The antibody covers a mixed surface on its target, a bacterial glutaredoxin domain-containing protein: one helix, neighboring strands, and loops bearing both charged and nonpolar side chains.

Target: MTDGNTGTTVVYWRKMCGFCARLLGELEQAGVDVELRDIWEDPEAAALSARERGGRDGPTVVLPDGRAITNPPPDALIAHLTAGS

Starting antibody Fv: VH: QVQLVESGGGVVRPGRSLRLSCAASGFTFSDHDMNWVRQAPGKGLEWVAYIRKGGSRKYYRDSVKGRFTISRDDSKNTLYLQMNSLRTEDTAVYYCARDPPIKRVKVSGALGMDVWGLGTTVTVSS VL: DIVMTQSPLSLSVTPGEPASISCRSSQSLLDSDGFMILDWYLQKPGHSPQLLIYLISLRFSGVPDRFSGSGSGTEYTLKISRVEAEDVGVYYCMQSTQLPYTFGQGTKLEIK

Predicted structure:
């Protein structure tokens, strides 16, 4: 349905990533829908994630307004995403 | 009903080969990463191999690397483990296990191995 | 390889009493990943393993709320608030944060 950063939060993630797993689990518990991009399978997603992380591990989150956040605290992200609905 | 059923186990001598199959039913097999896990008699669980959905990535424990090959045929809903150059220490019950799917639009599913097969026994003895 | 060490290796519990199983990892992942992907499995006698807890503390679908998980760093705990007869079996922790995935050696729970 919705693709990209217009009206949709996008999470760039990979398997075997503890921060990624924590964020996905907390989003699931909170019932917050996001679009997922698997950096193991999507070279463009991998490149974007690598640029934004600057060598850090963890998920990259792109908000609907286009801002990118490396490894946000799950509680803070969820509060942000649910406050303006 | 969600189910995984392994087959292809047996008794073989060291150095021989076996091919294990894991038949999936009751779910969309192609959406799931898959694992093989083994359990030697009277021992604990030991992870053996992992394959991505679509088959794009495969990983093995060091002790089987180069001897075992994990593969999948999504058109047959079947996971495979080709075991070559078998050793006595490969004797175990072999389980296939699925990871839950991660959907593109919604976050859903556990990150652990949520469905396990019944197991098939491999015995390697001289 | 990350070694997962469980204790105790065996415990015998009176029905209705609590039980606690610990799992210790040989390494912390705080500097690289900051979070261990740690699950708990139960293997009942004669059965395949079944998932109980994933991501340290999240109960899998259908798992009773008497099971709880906690921990951080290198130390993790599974607790059963009131042990029932159906809880008999061998409990395993497992990490899947880095390859190879590794299980603890197992903790056998029996009814006294």
């Amino acid at each position: 349905m919705t693709d990209g950063n217009t009206g949709t939060t996008v999470v760039y993630w990979r398997k075997m990533c503890g921060f990624c797993a924590r964020l996905l689990g907390e989003l699931e518990q909170a019932g917050v829908d996001v679009e997922l991009r698997d950096i193991w399978e999507d070279p463009e997603a991998a490149a974007l994630s690598a640029r934004e992380r600057g060598g850090r591990d963890g998920p990259t989150v792109v908000l609907p307004d286009g801002r990118a956040i490396t490894n946000p605290p799950p509680d803070a992200l969820i509060a942000h995403l649910t406050a303006g609905s | 009903q969600v189910q995984l059923v392994e087959s292809g186990g047996g008794v073989v001598r060291p150095g021989r080969s076996l091919r294990l199959s894991c038949a999936a039913s009751g779910f969309t097999f192609s959406d799931h990463d898959m694992n093989w896990v083994r359990q030697a008699p009277g021992k604990g669980l030991e992870w053996v191999a992992y394959i991505r959905k679509g088959g794009s990535r495969k990983y093995y424990r060091d002790s089987v690397k180069g001897r075992f090959t994990i593969s999948r045929d999504d058109s047959k809903n079947t996971l495979y483990l080709q075991m070559n150059s078998l050793r006595t220490e490969d004797t175990a019950v072999y389980y296939c296990a699925r990871d839950p799917p991660i959907k593109r639009v919604k976050v859903s599913g556990a990150l652990g191995m949520d469905v396990w097969g019944l197991g098939t026994t491999v015995t390697v003895s001289s | 390889d990350i070694v997962m060490t469980q204790s105790p290796l065996s415990l015998s519990v009176t029905p209705g009493e609590p039980a606690s199983i610990s799992c210790r990892s040989s390494q912390s992942l705080l500097d690289s990943d900051g979070f261990m992907i740690l699950d708990w499995y139960l293997q009942k006698p004669g059965h395949s393993p079944q998932l109980l807890i994933y991501l340290i503390s999240l109960r899998f679908s259908g798992v009773p709320d008497r099971f709880s998980g906690s921990g951080s760093g290198t130390e993790y705990t599974l607790k059963i608030s009131r042990v029932e007869a159906e809880d008999v079996g061998v409990y395993y922790c497992m990490q899947s944060t880095q390859l190879p995935y590794t299980f603890g050696q197992g903790t056998k729970l029996e009814i006294k």

Numbering is sequential along each chain. Antibody residues are marked VH or VL, and unmarked ones belong to the target. All structures and binding changes here are computational predictions, not measurements.

## Variant 1

Q: VL Asp33 and VL Gly34 graze Phe19, while VL Tyr101 rests against Met16. What does VL D33T + VL G34L + VL Y101V do?

A: Predicted affinity falls, so the start remains the working design. No reliable pose emerges, but shrinking the tyrosine may uncover Met16.

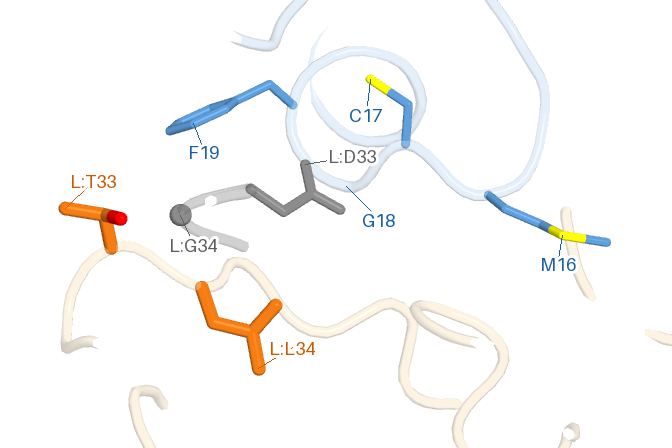
VL D33T + VL G34L overlaid on the earlier pose near Gly18 and Phe19, with old side chains gray, new ones orange and target residues blue. The close-ups each come from a single predicted structure, whose polar contacts are dashed; the text goes by what most predictions agree on, which may be fewer bonds.

## Variant 2

Q: VH Arg57 touches Trp40, VH Arg104 pairs with Glu35, and the VH Gly109 backbone hydrogen-bonds to Glu28. How does VH R57N + VH R104N + VH G109L fare?

A: Computed binding is about level, and the working design stays. Both arginine contacts disappear, while VH Leu109 adds packing against Leu24 and Glu28, possibly offsetting them.

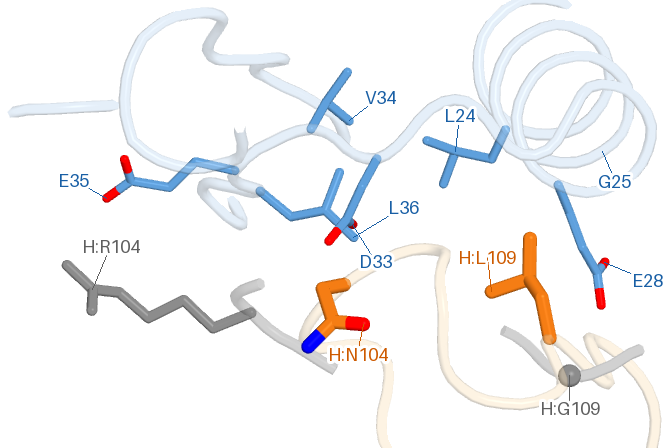
VH R104N + VH G109L near Leu24, Glu28 and Glu35.

## Variant 3

Q: VH Asp99 forms a salt bridge with Lys15, and VL Tyr54 brushes Glu28. What follows from VH D99G + VL Y54F?

A: Predicted affinity decreases sharply. The pose is uncertain, but depriving Lys15 of a countercharge is a plausible cause.

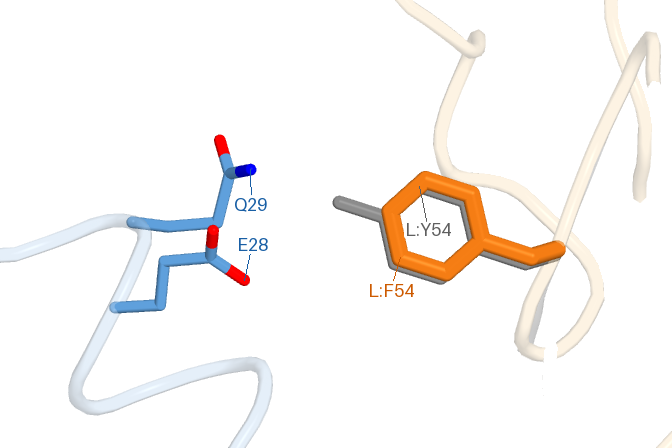
VL Y54F overlaid on the earlier pose beside Glu28 and Gln29.

## Variant 4

Q: VH R57S + VH R104N + VL F35S replaces the arginines at Trp40 and Glu35, and a ring against Gly18 and Arg22. What happens?

A: Computed binding goes down, with no dependable pose. Variant 2 tolerates losing both arginines, which casts suspicion on the missing ring, although VH Leu109 may compensate there.

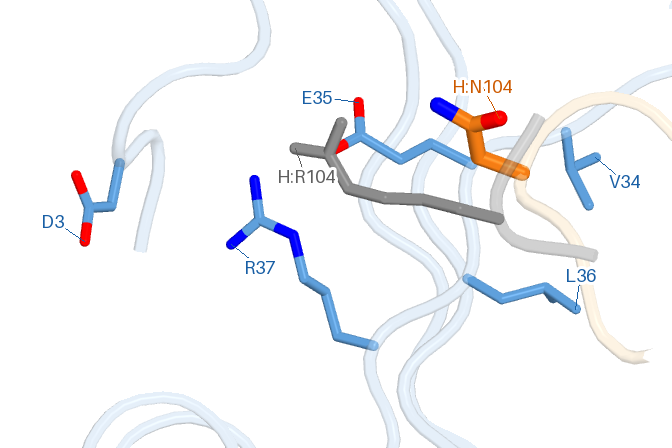
VH R104N near Glu35, Leu36 and Arg37.

## Variant 5

Q: VH R104Q + VL F35S + VL T97Y alters the same partners of Glu35 and Arg22, plus a threonine grazing Met16. What is the effect?

A: The combination is computed to be strongly unfavorable. Its contacts are unresolved; crowding near Met16 might compound the loss of the VL Phe35 ring.

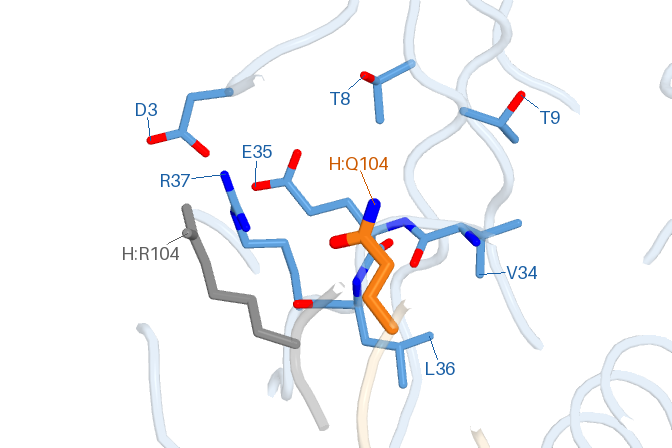
VH R104Q overlaid on the earlier pose near Glu35 and Arg37.

## Variant 6

Q: VH Tyr50 lies against Met16, VL Ser32 skims Asp57, and VL Asp33 skims Gly18 and Phe19. How does VH Y50I + VL S32N + VL D33I compare?

A: It is far less likely to bind, by the model, which cannot place it reliably. Isoleucine may cover methionine less well than a flat aromatic ring does.

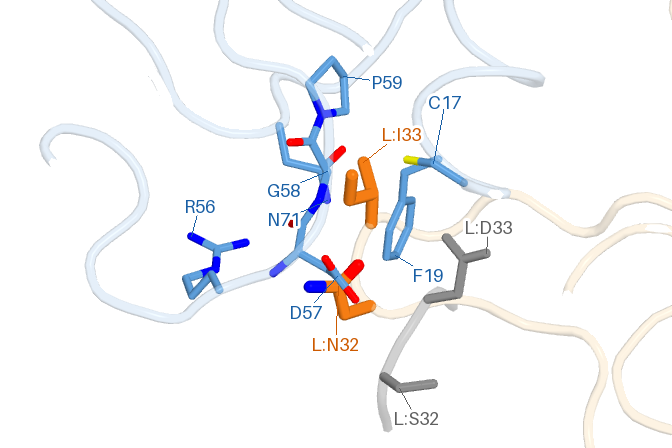
VL S32N + VL D33I overlaid on the earlier pose near Phe19 and Asp57.

## Variant 7

Q: What about VH Y50I + VL L55H, replacing that tyrosine at Met16 and a leucine against Ala21?

A: Predicted affinity falls steeply, and the pose is unsettled. The mutation shared with variant 6 is suspect, though polar histidine may also suit Ala21 poorly.

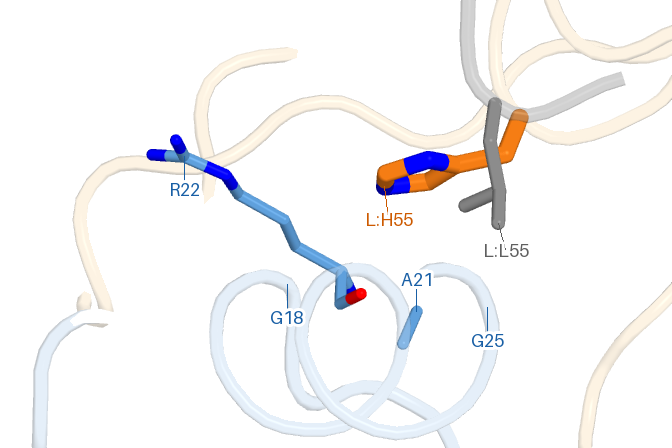
VL L55H near Ala21 and Arg22.

## Variant 8

Q: VH Gly109 meets Glu28 through its backbone, and VL Leu58 leans on Gln29. What does VH G109V + VL L58K do?

A: Predicted affinity rises, and this becomes the working design. VH Val109 keeps the backbone bond and packs against Leu24 and Glu28. VL Lys58 lies along Gly25 and hydrogen-bonds to Gln29. Either mutation could improve the fit to the helix.

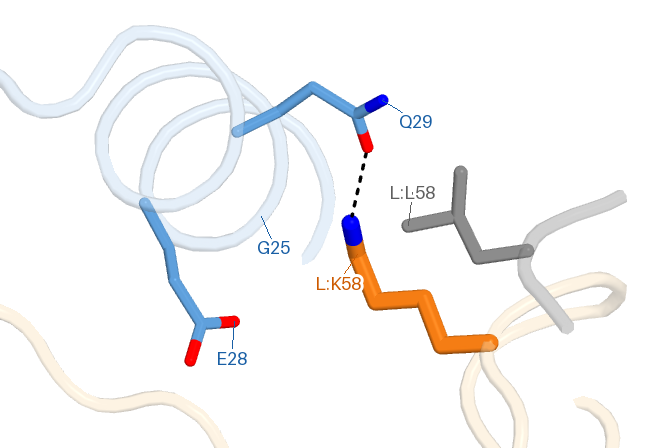
VL L58K near Gly25 and Gln29.

## Variant 9

Q: VL Phe35 contacts Arg22, and VL Tyr54 just reaches Glu28. How does VL F35L + VL Y54F fare?

A: Computed binding goes down. VL Leu35 still meets Arg22, but VL Phe54 has no lasting contact and VL Lys58 loses its bond to Gln29. The missing ring or the missing hydroxyl could be responsible.

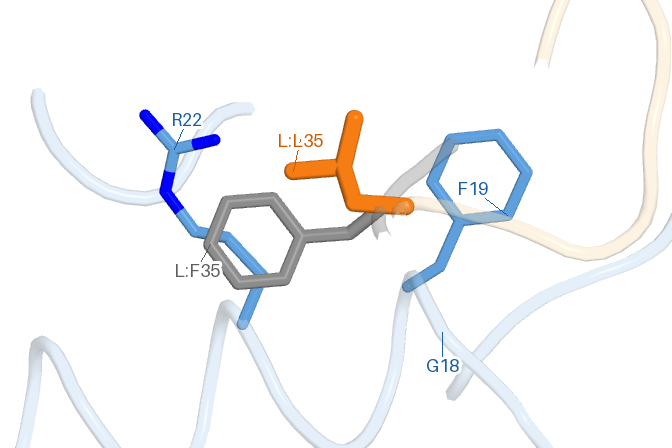
VL F35L near Gly18 and Arg22.

## Variant 10

Q: VL Ser32 brushes Phe19 and Asp57, VL Phe35 meets Arg22, and VL Leu55 covers Ala21. What follows from VL S32A + VL F35I + VL L55F?

A: Predicted affinity decreases greatly. No trustworthy pose explains why, though ring loss at Arg22 and crowding at Ala21 are candidates.

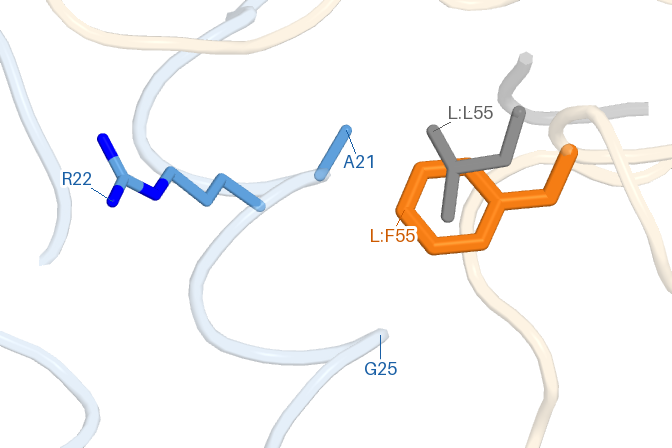
VL L55F near Ala21, Arg22 and Gly25.

## Variant 11

Q: VH Arg57 rests on Trp40, and VH Ile102 on Trp13. What happens with VH R57K + VH I102N?

A: The pair is computed to be unfavorable. VH Asn102 still touches Trp13 and adds a hydrogen bond to Asp38, while VH Lys57 only grazes Trp40. The new bond may not repay poorer cover for the tryptophans.

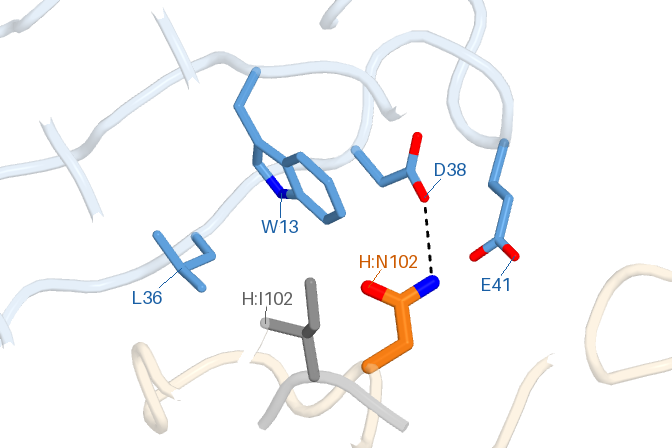
VH I102N near Trp13 and Asp38.

## Variant 12

Q: VH Val109 sits against Leu24 and Glu28, while VL Ser32 and VL Gly34 skim Phe19. How does VH V109S + VL S32T + VL G34P compare?

A: Predicted affinity falls. VL Pro34 gains packing against Phe19, but VH Ser109 hardly reaches Glu28, and VH Arg104 loses its bonds to Glu35 and Leu36. Small, polar serine may loosen this VH loop.

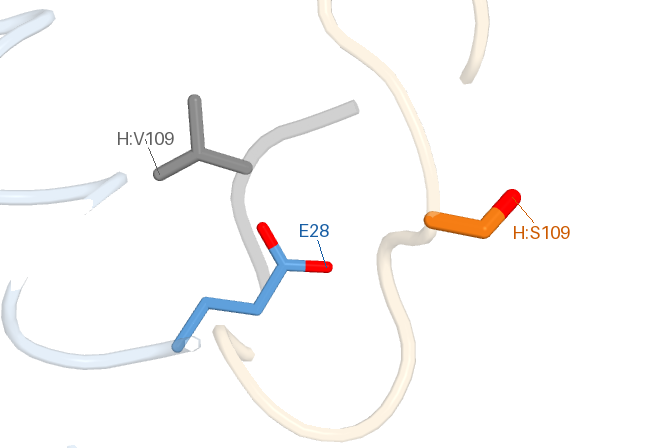
VH V109S beside Glu28, with the old binder overlaid on the new pose.

## Variant 13

Q: VH Lys106 touches the target's Asp33, and VL Leu99 touches Met16. What does VH K106R + VL L99Y do?

A: The variant is less likely to bind, by the model. VH Arg106 gains a salt bridge to Asp33, but VH Arg104 loses its own to Glu35, and VL Tyr99 scarcely meets Met16. Tyrosine may be too bulky here.

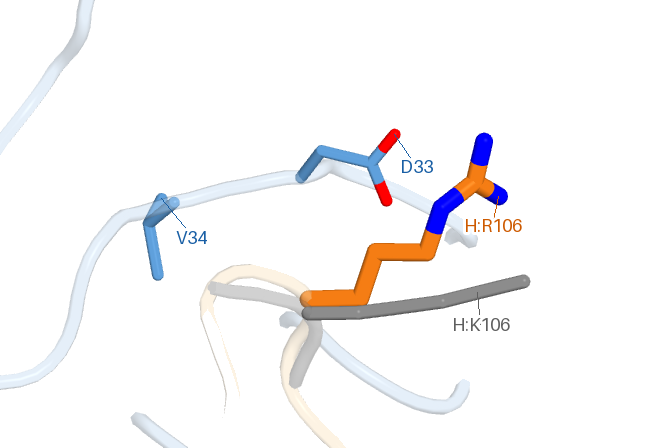
VH K106R near the target's Asp33 and Val34.

## Variant 14

Q: VH Gly54 has no stable contact, and VH Leu111 grazes Ala21. What is the effect of VH G54S + VH L111Y?

A: Computed binding goes up, making this the working design. VH Ser54 and VH Ser56 hydrogen-bond to Glu41, which loses its salt bridge with VH Lys53, and VH Tyr111 packs against Ala21. Both mutations plausibly put underused positions to work.

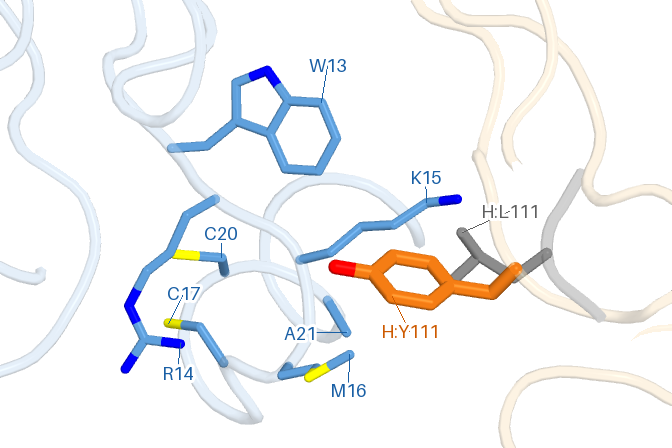
VH L111Y near Trp13, Cys20 and Ala21.

## Variant 15

Q: VH Lys53 now lacks a steady partner, VL Phe35 meets Gly18 and Arg22, and VL Leu99 meets Met16. How does VH K53R + VL F35Y + VL L99V fare?

A: Predicted affinity increases, and the working design takes all three mutations. VH Arg53 forms a salt bridge with Asp38, while both VL positions keep their packing. The bridge is a likely contributor, though no variant isolates it.

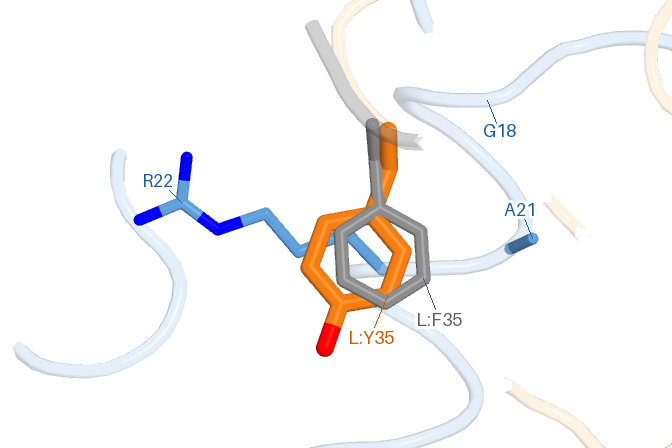
VL F35Y near Gly18 and Arg22.

## What the predictions favor

Variant 15 is the best design overall, with predicted affinity far above the start. It carries VH K53R + VH G54S + VH G109V + VH L111Y + VL F35Y + VL L58K + VL L99V.

Final sequence: VH: QVQLVESGGGVVRPGRSLRLSCAASGFTFSDHDMNWVRQAPGKGLEWVAYIRRSGSRKYYRDSVKGRFTISRDDSKNTLYLQMNSLRTEDTAVYYCARDPPIKRVKVSVAYGMDVWGLGTTVTVSS VL: DIVMTQSPLSLSVTPGEPASISCRSSQSLLDSDGYMILDWYLQKPGHSPQLLIYLISKRFSGVPDRFSGSGSGTEYTLKISRVEAEDVGVYYCMQSTQVPYTFGQGTKLEIK

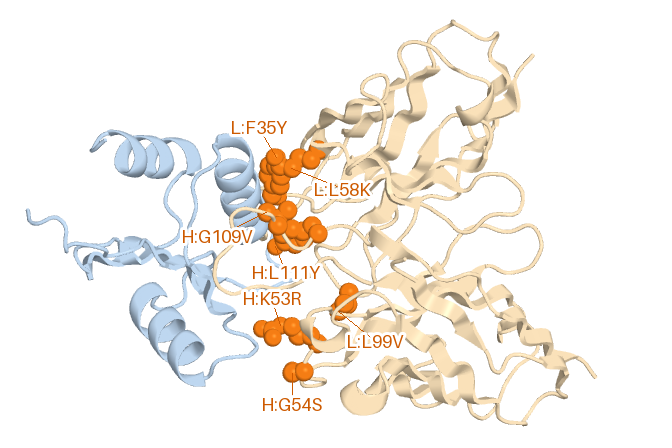
The final complex, with the target pale blue, the binder pale orange and side chains that differ from the start as orange spheres.

Because mutations come in groups, individual preferences are inferences. At the charged patch, the predictions favor acidic VH Asp33 and VH Asp99 around Lys15, arginines at VH 52 and VH 53 facing Asp38, and serines at VH 54 and VH 56 bonding to Glu41. They favor surrounding Met16 with aromatic VH Tyr50 and VL Tyr101 plus a compact aliphatic residue at VL 99, and covering Trp13 with nonpolar VH Ile102.

Along the helix, they favor valine at VH 109, rings at VH 111 and VL 35, leucine at VL 55 and lysine at VL 58. They argue against removing a countercharge from Lys15, stripping rings from Met16 or Arg22, and trading nonpolar packing for an extra polar bond.